# Designing a nanobody against a DUF5615 protein

The target is a DUF5615 domain-containing protein from the TACK group, possibly a single domain of it: MLPPRRRLAKGSSLPNILADENIESSIKFLKLKGFDVKHAPKGSRNSELLSLAEREERVLLTHDHDFLRIESYKPVSGTLVLLVYSIAEMEEVLLRFFEKFTFEEIKGKAFLLTKEGFFIFEEEK

The starting nanobody, numbered sequentially like the target, is: QVQLVESGGGLVQTGDSLRLSCAASGRTSDIFLIGWFRQAPGKERELVAAINWKSGRRYYADFAKGRFTISRDNAKNMLYLRMSSLKPEDTAVYYCAAKVEDSFEPAASSWDYWGQGTQVTVSS

Modelled complex:
């Protein structure tokens, strides 16, 4: 059996995170906040990242805007693309995001996270 | 040149639904992104929702989560915004806008063509 998921202060379970290699500055903060964060293997291709994220039920965290093309990069466990780069901004934006969206709301979608707000990416049916 | 004409605005009550329409004409084959911005009194224009005209990929601001649906009819060159569960804070002028570059940018200054706007007023 998998271990139980950790919980947010507001009672929602914390999603597990797969951090793309270009998100290294965010990892320490997330772990201190109780997230289970796995670092993607160095040199992973986009398809390998998505396969790993889906298999381990982890939300993918990246700066790579290619993942917003969701018809090519299916966000099965959810994908967050950050448009902020400083450690302080990433921490603020990620805290606000996870206070607003649960794992169930993140699954199947890609998001662009900016200082102005969050944008949700969906395929037209 | 692309022309955009909005319609469907009006006065509604909290909890109501409303559908906005935007008719696109001219060189509509140049459009990559088309969407809706809104501007409340004393505020800047903010992106509500957009759609990639060719792929159908949809984009929503977080405040539109679960309440607004963007759609298109390419045969008629129409863009729609279905707004449900309307709240007084949704009161704004709604603008149809189009972008000729295939890059998503939420800032209004990066969008190329604009309609005249249609007023939506949600009373308590």
């Amino acid at each position: 059996m998998l271990p139980p998921r950790r919980r947010l202060a507001k009672g929602s379970s914390l999603p597990n995170i797969l951090a793309d290699e270009n998100i290294e500055s965010s990892i320490k903060f997330l772990k201190l906040k109780g997230f289970d964060v796995k670092h993607a293997p160095k040199g992973s291709r986009n398809s390998e990242l998505l396969s790993l994220a889906e298999r381990e039920e982890r939300v993918l965290l990246t700066h790579d805007h290619d993942f917003l093309r969701i018809e090519s990069y299916k966000p099965v466990s959810g994908t967050l693309v950050l448009l902020v780069y400083s450690i302080a901004e990433m921490e603020e934006v990620l805290l606000r995001f996870f206070e607003k969206f649960t794992f169930e709301e993140i699954k199947g979608k890609a998001f662009l996270l900016t200082k102005e707000g969050f944008f949700i990416f969906e395929e037209e049916k | 040149q692309v022309q955009l004409v909005e319609s469907g605005g009006g006065l509604v009550q909290t909890g109501d639904s409303l559908r906005l329409s935007c008719a696109a004409s001219g060189r509509t084959s140049d459009i990559f992104l088309i969407g809706w911005f809104r501007q409340a009194p004393g505020k800047e224009r903010e992106l509500v929702a957009a759609i990639n005209w060719k792929s159908g990929r949809r984009y929503y601001a977080d405040f539109a989560k679960g309440r607004f649906t963007i759609s298109r009819d390419n045969a008629k060159n129409m863009l729609y915004l279905r707004m449900s569960s309307l709240k007084p804070e949704d009161t704004a002028v709604y603008y149809c806008a189009a972008k000729v570059e295939d890059s998503f940018e939420p800032a209004a200054s990066s969008w190329d063509y604009w309609g005249q706007g249609t007023q939506v007023t949600v009373s308590s």

Every structure here is computed, and every verdict on binding is a prediction from the modeled interface, not a measurement.

## The CDR2 and CDR3 loops

What happens when R58Y and Y59H in CDR2 join F104I in CDR3? Predicted affinity is much lower, and the variant has no reliable pose. In the parent, binder Arg58 pairs backbones with target Glu122, Tyr59 rests on target Phe121, and Phe104 covers target Leu112, Phe119 and Phe121. Disturbing this hydrophobic cover may be costly, but no single substitution can be blamed.

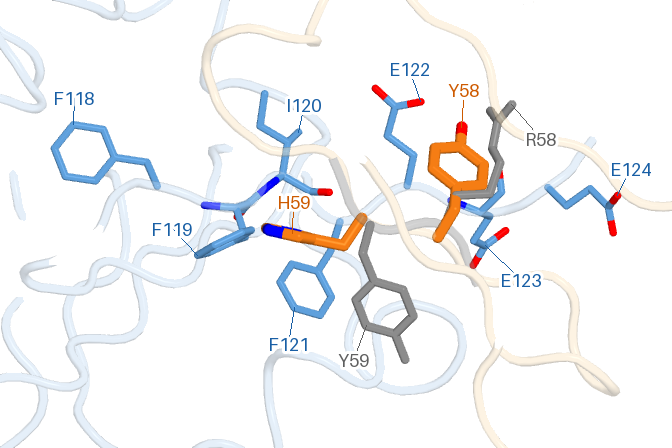
R58Y and Y59H are overlaid on the parent's pose beside target Phe118 to Glu124, with old side chains gray, new ones orange and target residues blue. The close-ups each come from a single predicted structure, whose polar contacts are dashed; the description keeps to bonds found in a majority of the models.

How do D102E and P106V, both in CDR3, fare? They are expected to help greatly, and the variant becomes the parent. Binder residue 102 has no stable target contact either way, while Val106 keeps proline's contact with target Phe119 and adds Thr114. Binder Phe104 trades target Phe119 for Leu68, and framework Lys65 gains a salt bridge to target Glu122. The credit belongs to the pair.

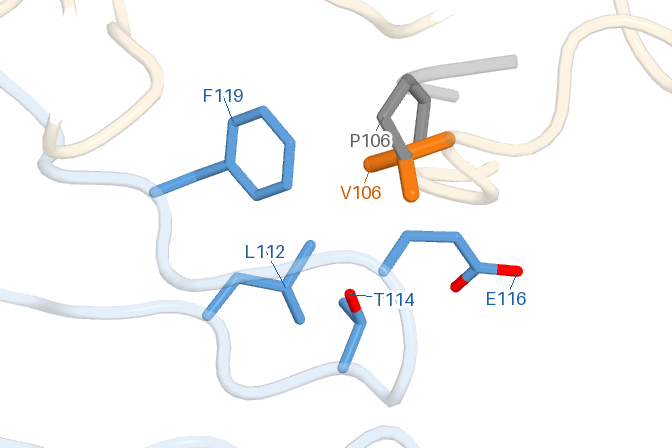
P106V is shown with target Leu112, Thr114, Glu116 and Phe119.

What does V106K do at that same CDR3 position? It is predicted to be strongly deleterious, leaving no dependable pose. The parent's valine lies against target Thr114 and Phe119, a site that probably suits a compact nonpolar side chain better than a long, charged one.

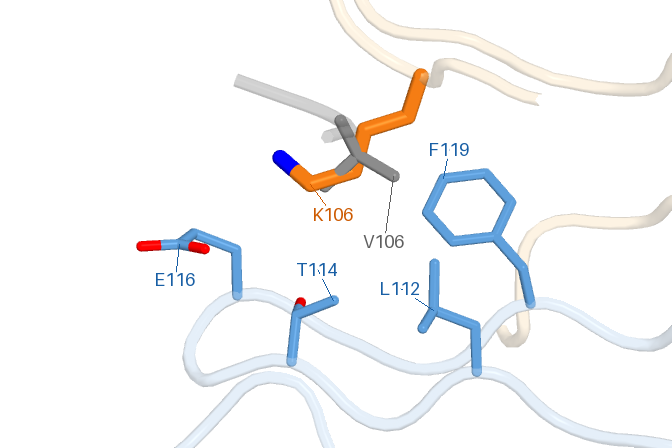
V106K appears beside target Thr114, Glu116 and Phe119.

And E105F, one step back along CDR3? Predicted affinity falls sharply. Both the binder's glutamate and its phenylalanine replacement touch target Leu83, so the contacts do not explain the loss.

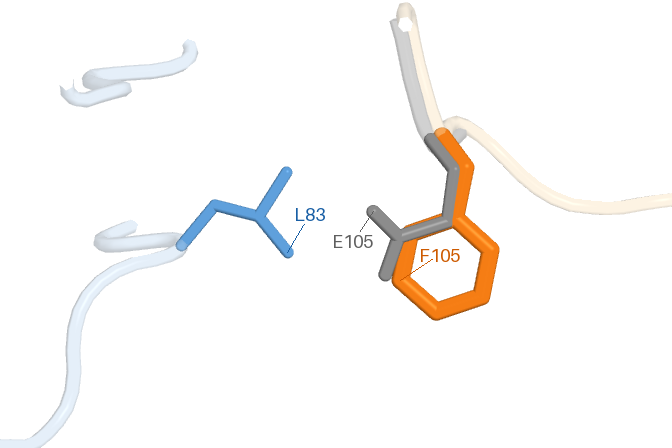
E105F is shown next to target Leu83.

What follows from combining G56F and Y59P in CDR2? The pair is expected to hurt badly, and the binder cannot be placed with confidence. In the parent, Gly56 grazes target Glu124 and Tyr59 lies on target Phe119 and Phe121. Proline removes that ring, and both substitutions restrict the backbone, so either could upset the fit.

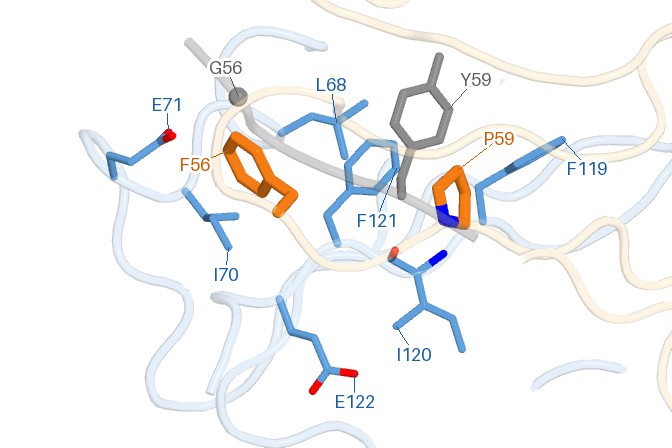
G56F and Y59P appear with target Leu68, Ile70, Glu71 and Phe119 to Glu122.

What if Y59G alone removes that CDR2 side chain? Predicted affinity is lower. Glycine only brushes target Ile120 and Phe121. Binder Arg58 also loses its backbone hydrogen bond to target Glu122, and binder Phe104 leaves target Phe121, suggesting that a side chain at 59 steadies its neighbors.

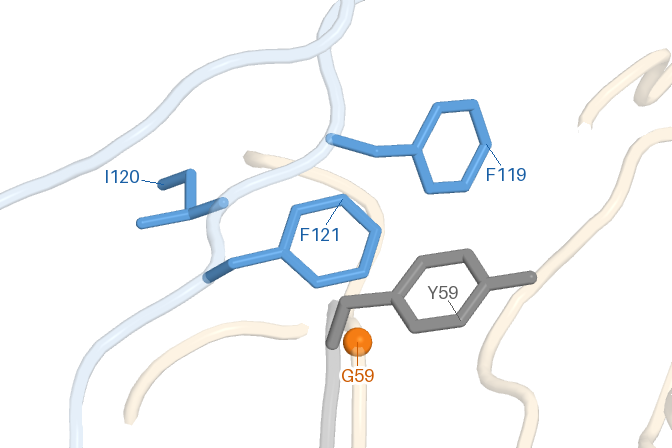
Y59G is shown against target Phe119, Ile120 and Phe121.

How does R58E in CDR2 combine with F104I and V106L in CDR3? The set is predicted to be highly deleterious, and no trustworthy pose emerges. Binder Arg58 forms a salt bridge to target Glu124 in the parent, so glutamate could bring repulsion. The CDR3 substitutions may also disturb packing, at target Leu68 and Phe121 for one and Thr114 and Phe119 for the other.

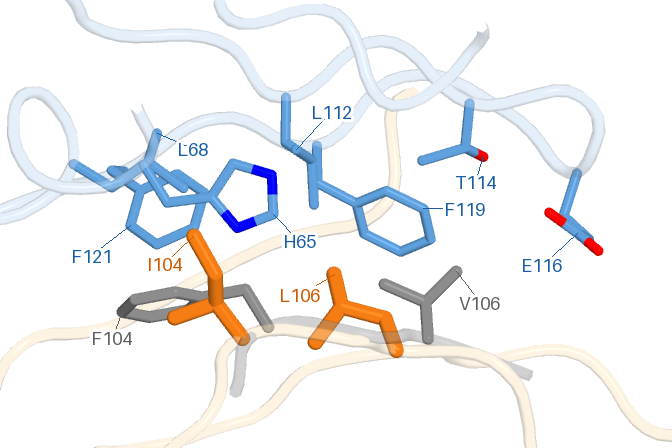
F104I and V106L are overlaid on the parent's pose near target Leu68, Thr114, Phe119 and Phe121.

What about F104L by itself in CDR3? Predicted affinity is much higher, and this variant becomes the parent. Where phenylalanine meets target Leu68 and Phe121, leucine settles against His65 in a target helix. Framework Asp62 also gains contact with target Phe101. The smaller hydrophobic side chain may let the binder seat more comfortably.

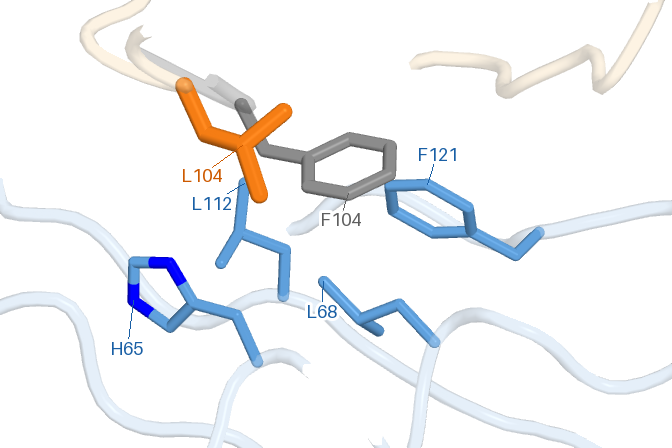
F104L appears among target His65, Leu68, Leu112 and Phe121.

## Along the target strand and its flanking loops

How does R58Y in CDR2 behave alone? It is expected to hurt. Tyrosine keeps the backbone hydrogen bond to target Glu122 and even adds packing there, so the contacts offer no clear cause. A bulky ring may suit this spot less well than a flexible chain.

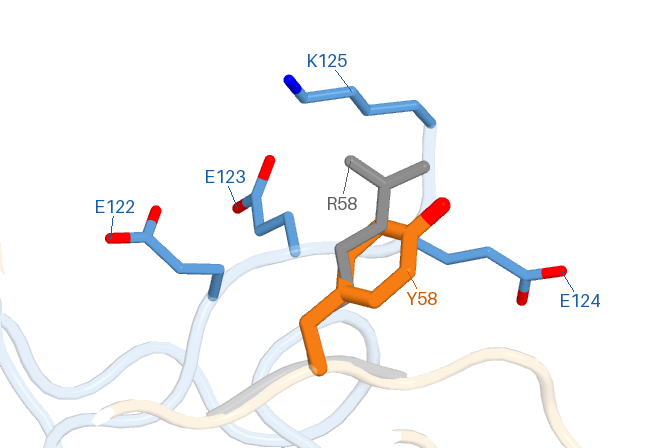
R58Y is shown beside target Glu122 to Lys125.

Does Y59F, which removes a hydroxyl from CDR2, matter? It is predicted to be neutral, and the parent stays. Either ring covers target Phe119 and Phe121, so the hydroxyl seems dispensable. Nearby, binder Arg57 gives up target Arg69 and Glu71 for a hydrogen bond to the backbone of target Glu122.

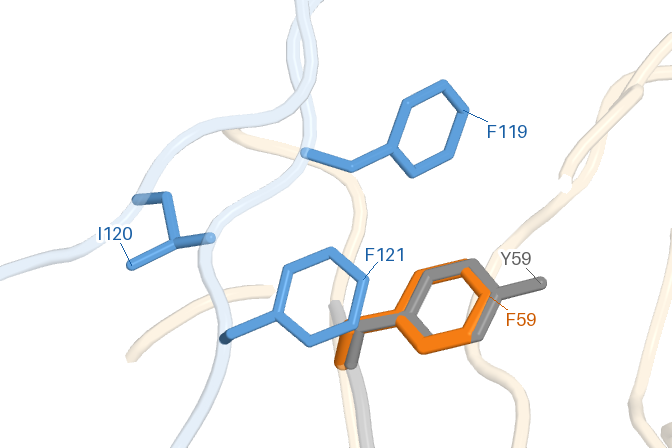
Y59F appears against target Phe119, Ile120 and Phe121.

What comes of R57M and R58E in CDR2 with V106L in CDR3? Predicted affinity drops steeply, and the pose is uncertain. The parent's Arg57 forms a salt bridge to target Glu71 and a hydrogen bond to the backbone of target Leu68. Removing its charge while placing an acid near target Glu122 plausibly spoils the charge match. Leucine may also crowd valine's site at target Thr114, Glu116 and Phe119.

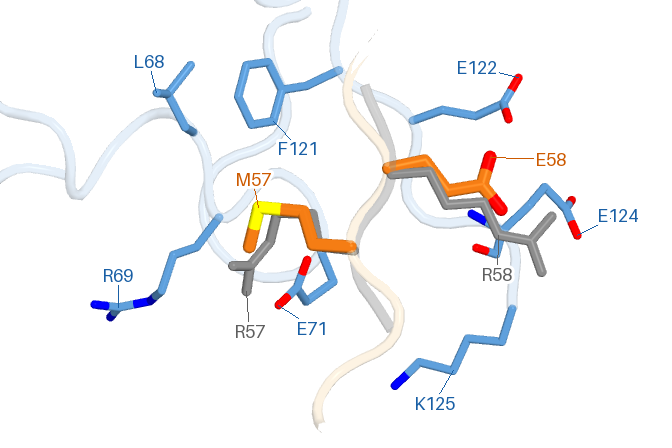
R57M and R58E are overlaid on the parent's pose near target Leu68, Glu71, Glu122 and Glu124.

Where does F32Y in CDR1, with E105G and A107S in CDR3, lead? Predicted affinity is essentially unchanged, so none is kept. Binder residue 32 makes no lasting contact in either form, Gly105 loses a faint touch on target Leu83, and Ser107 meets target Glu116 more lightly than alanine does. These contacts may be minor, or offset by binder Leu104 reaching target Leu112.

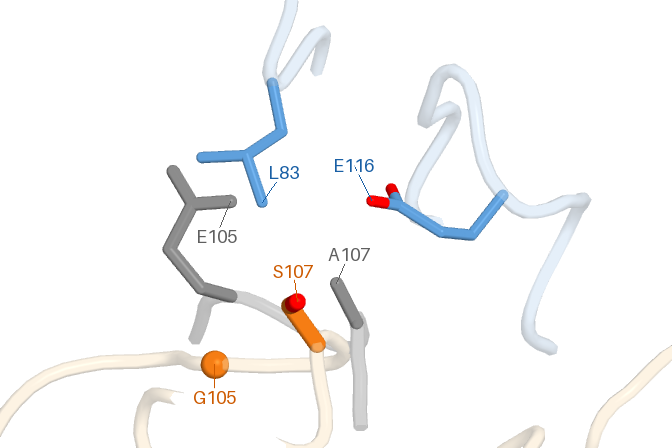
E105G and A107S are shown with target Leu83 and Glu116.

What happens with R58M and Y59Q in CDR2 plus V106P in CDR3? The combination is predicted to be beneficial and becomes the parent. Met58 keeps the backbone bond to target Glu122 and also leans on that residue, while Gln59 holds target Phe121 but releases Phe119. The restored Pro106 touches the same target residues as valine, and binder Leu104 gains target Leu112. This variant alone cannot show which substitution matters.

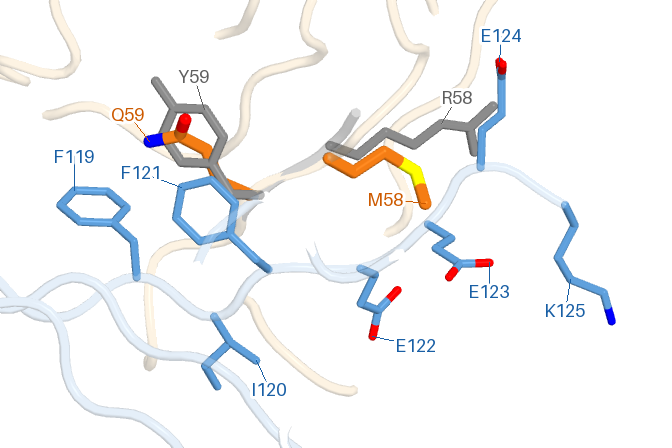
R58M and Y59Q appear along target Phe119 to Lys125.

What if M58R and Q59Y reverse just the CDR2 substitutions? The predicted effect is neutral, and the parent keeps Met58 and Gln59. Arginine forms a salt bridge to target Glu122 and tyrosine regains target Phe119, but binder Arg57 and Arg72 lose their bonds to target Leu68 and Glu124, respectively. The tie suggests that Pro106 accounts for the preceding gain, at least with Leu104 present in the binder.

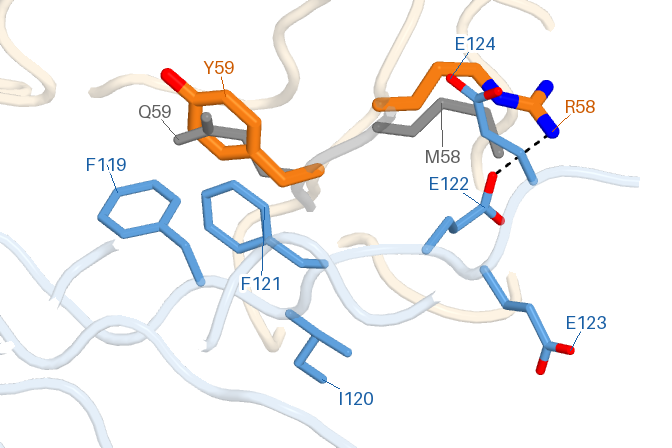
M58R and Q59Y are shown along target Phe119 to Glu124.

How do G56Y in CDR2 and E105I in CDR3 fare together? They are expected to hurt severely. Glycine only skims target Glu124, whereas Tyr56 packs against it and pairs with its backbone. Ile105 removes a like-charge approach to target Glu116 and touches target His65 and Leu83. Among other shifts, binder Arg57 loses its hydrogen bond to target Leu68, and framework Tyr60 and Asp62 lose packing. These mixed changes do not readily explain so large a loss.

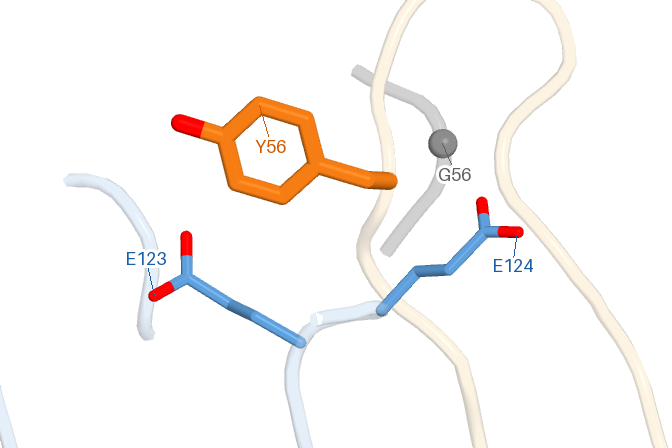
G56Y appears near target Glu123 and Glu124, with the parent laid onto the variant's pose.

What does Q59L do in CDR2? Predicted affinity is lower, although leucine adds target Leu112 and Phe119 to glutamine's contact with Phe121. Binder Leu104 moves from target His65 to Phe121, so the extra packing may come at the price of a better CDR3 placement.

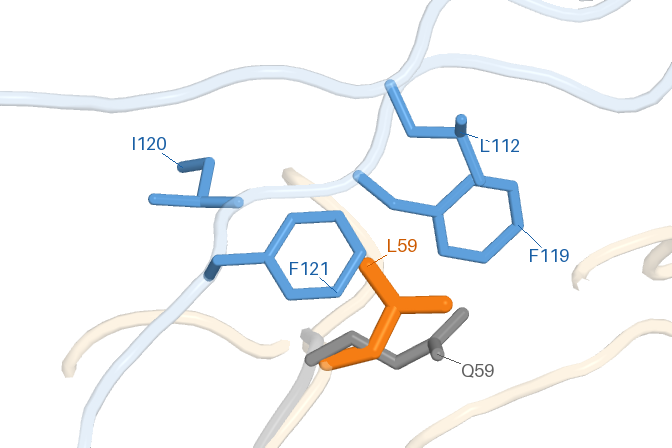
Q59L is shown with target Leu112, Phe119, Ile120 and Phe121.

## The whole interface

The best design carries R58M, Y59Q, D102E and F104L. Its interface is confidently modeled, and its predicted affinity is much higher than the starting nanobody's.

Its sequence is: QVQLVESGGGLVQTGDSLRLSCAASGRTSDIFLIGWFRQAPGKERELVAAINWKSGRMQYADFAKGRFTISRDNAKNMLYLRMSSLKPEDTAVYYCAAKVEESLEPAASSWDYWGQGTQVTVSS

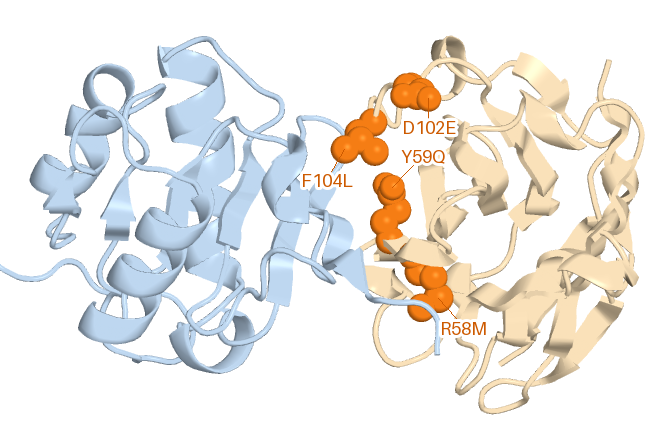
The final complex shows the target in pale blue and the binder in pale orange, with side chains that differ from the start as orange spheres.

The predictions favor a binder that runs alongside the target's strand, with binder residues 58, 60 and 62 pairing backbones with target Glu122, Ile120 and Phe118. Around this spine, binder Arg57, Asp62, Lys65 and Arg72 form salt bridges to target Glu71, Lys100, Glu122 and Glu124, respectively, while framework Leu47 and Ala61 cover target Phe119.

On the binder, the clearest preference is for leucine at 104, against target His65. Position 106 favors compact proline or valine, with proline apparently ahead once Leu104 is present. Position 58 accepts flexible arginine or methionine, and 59 accepts tyrosine, phenylalanine or glutamine against target Phe121.

The predictions disfavor tyrosine at 58, glycine or leucine at 59, phenylalanine at 105 and lysine at 106. Aromatics at 56, glutamate at 58, isoleucine at 104 and leucine at 106 are also suspect, though they appear only in combinations. Added hydrophobic contact does not reliably raise predicted affinity for this target.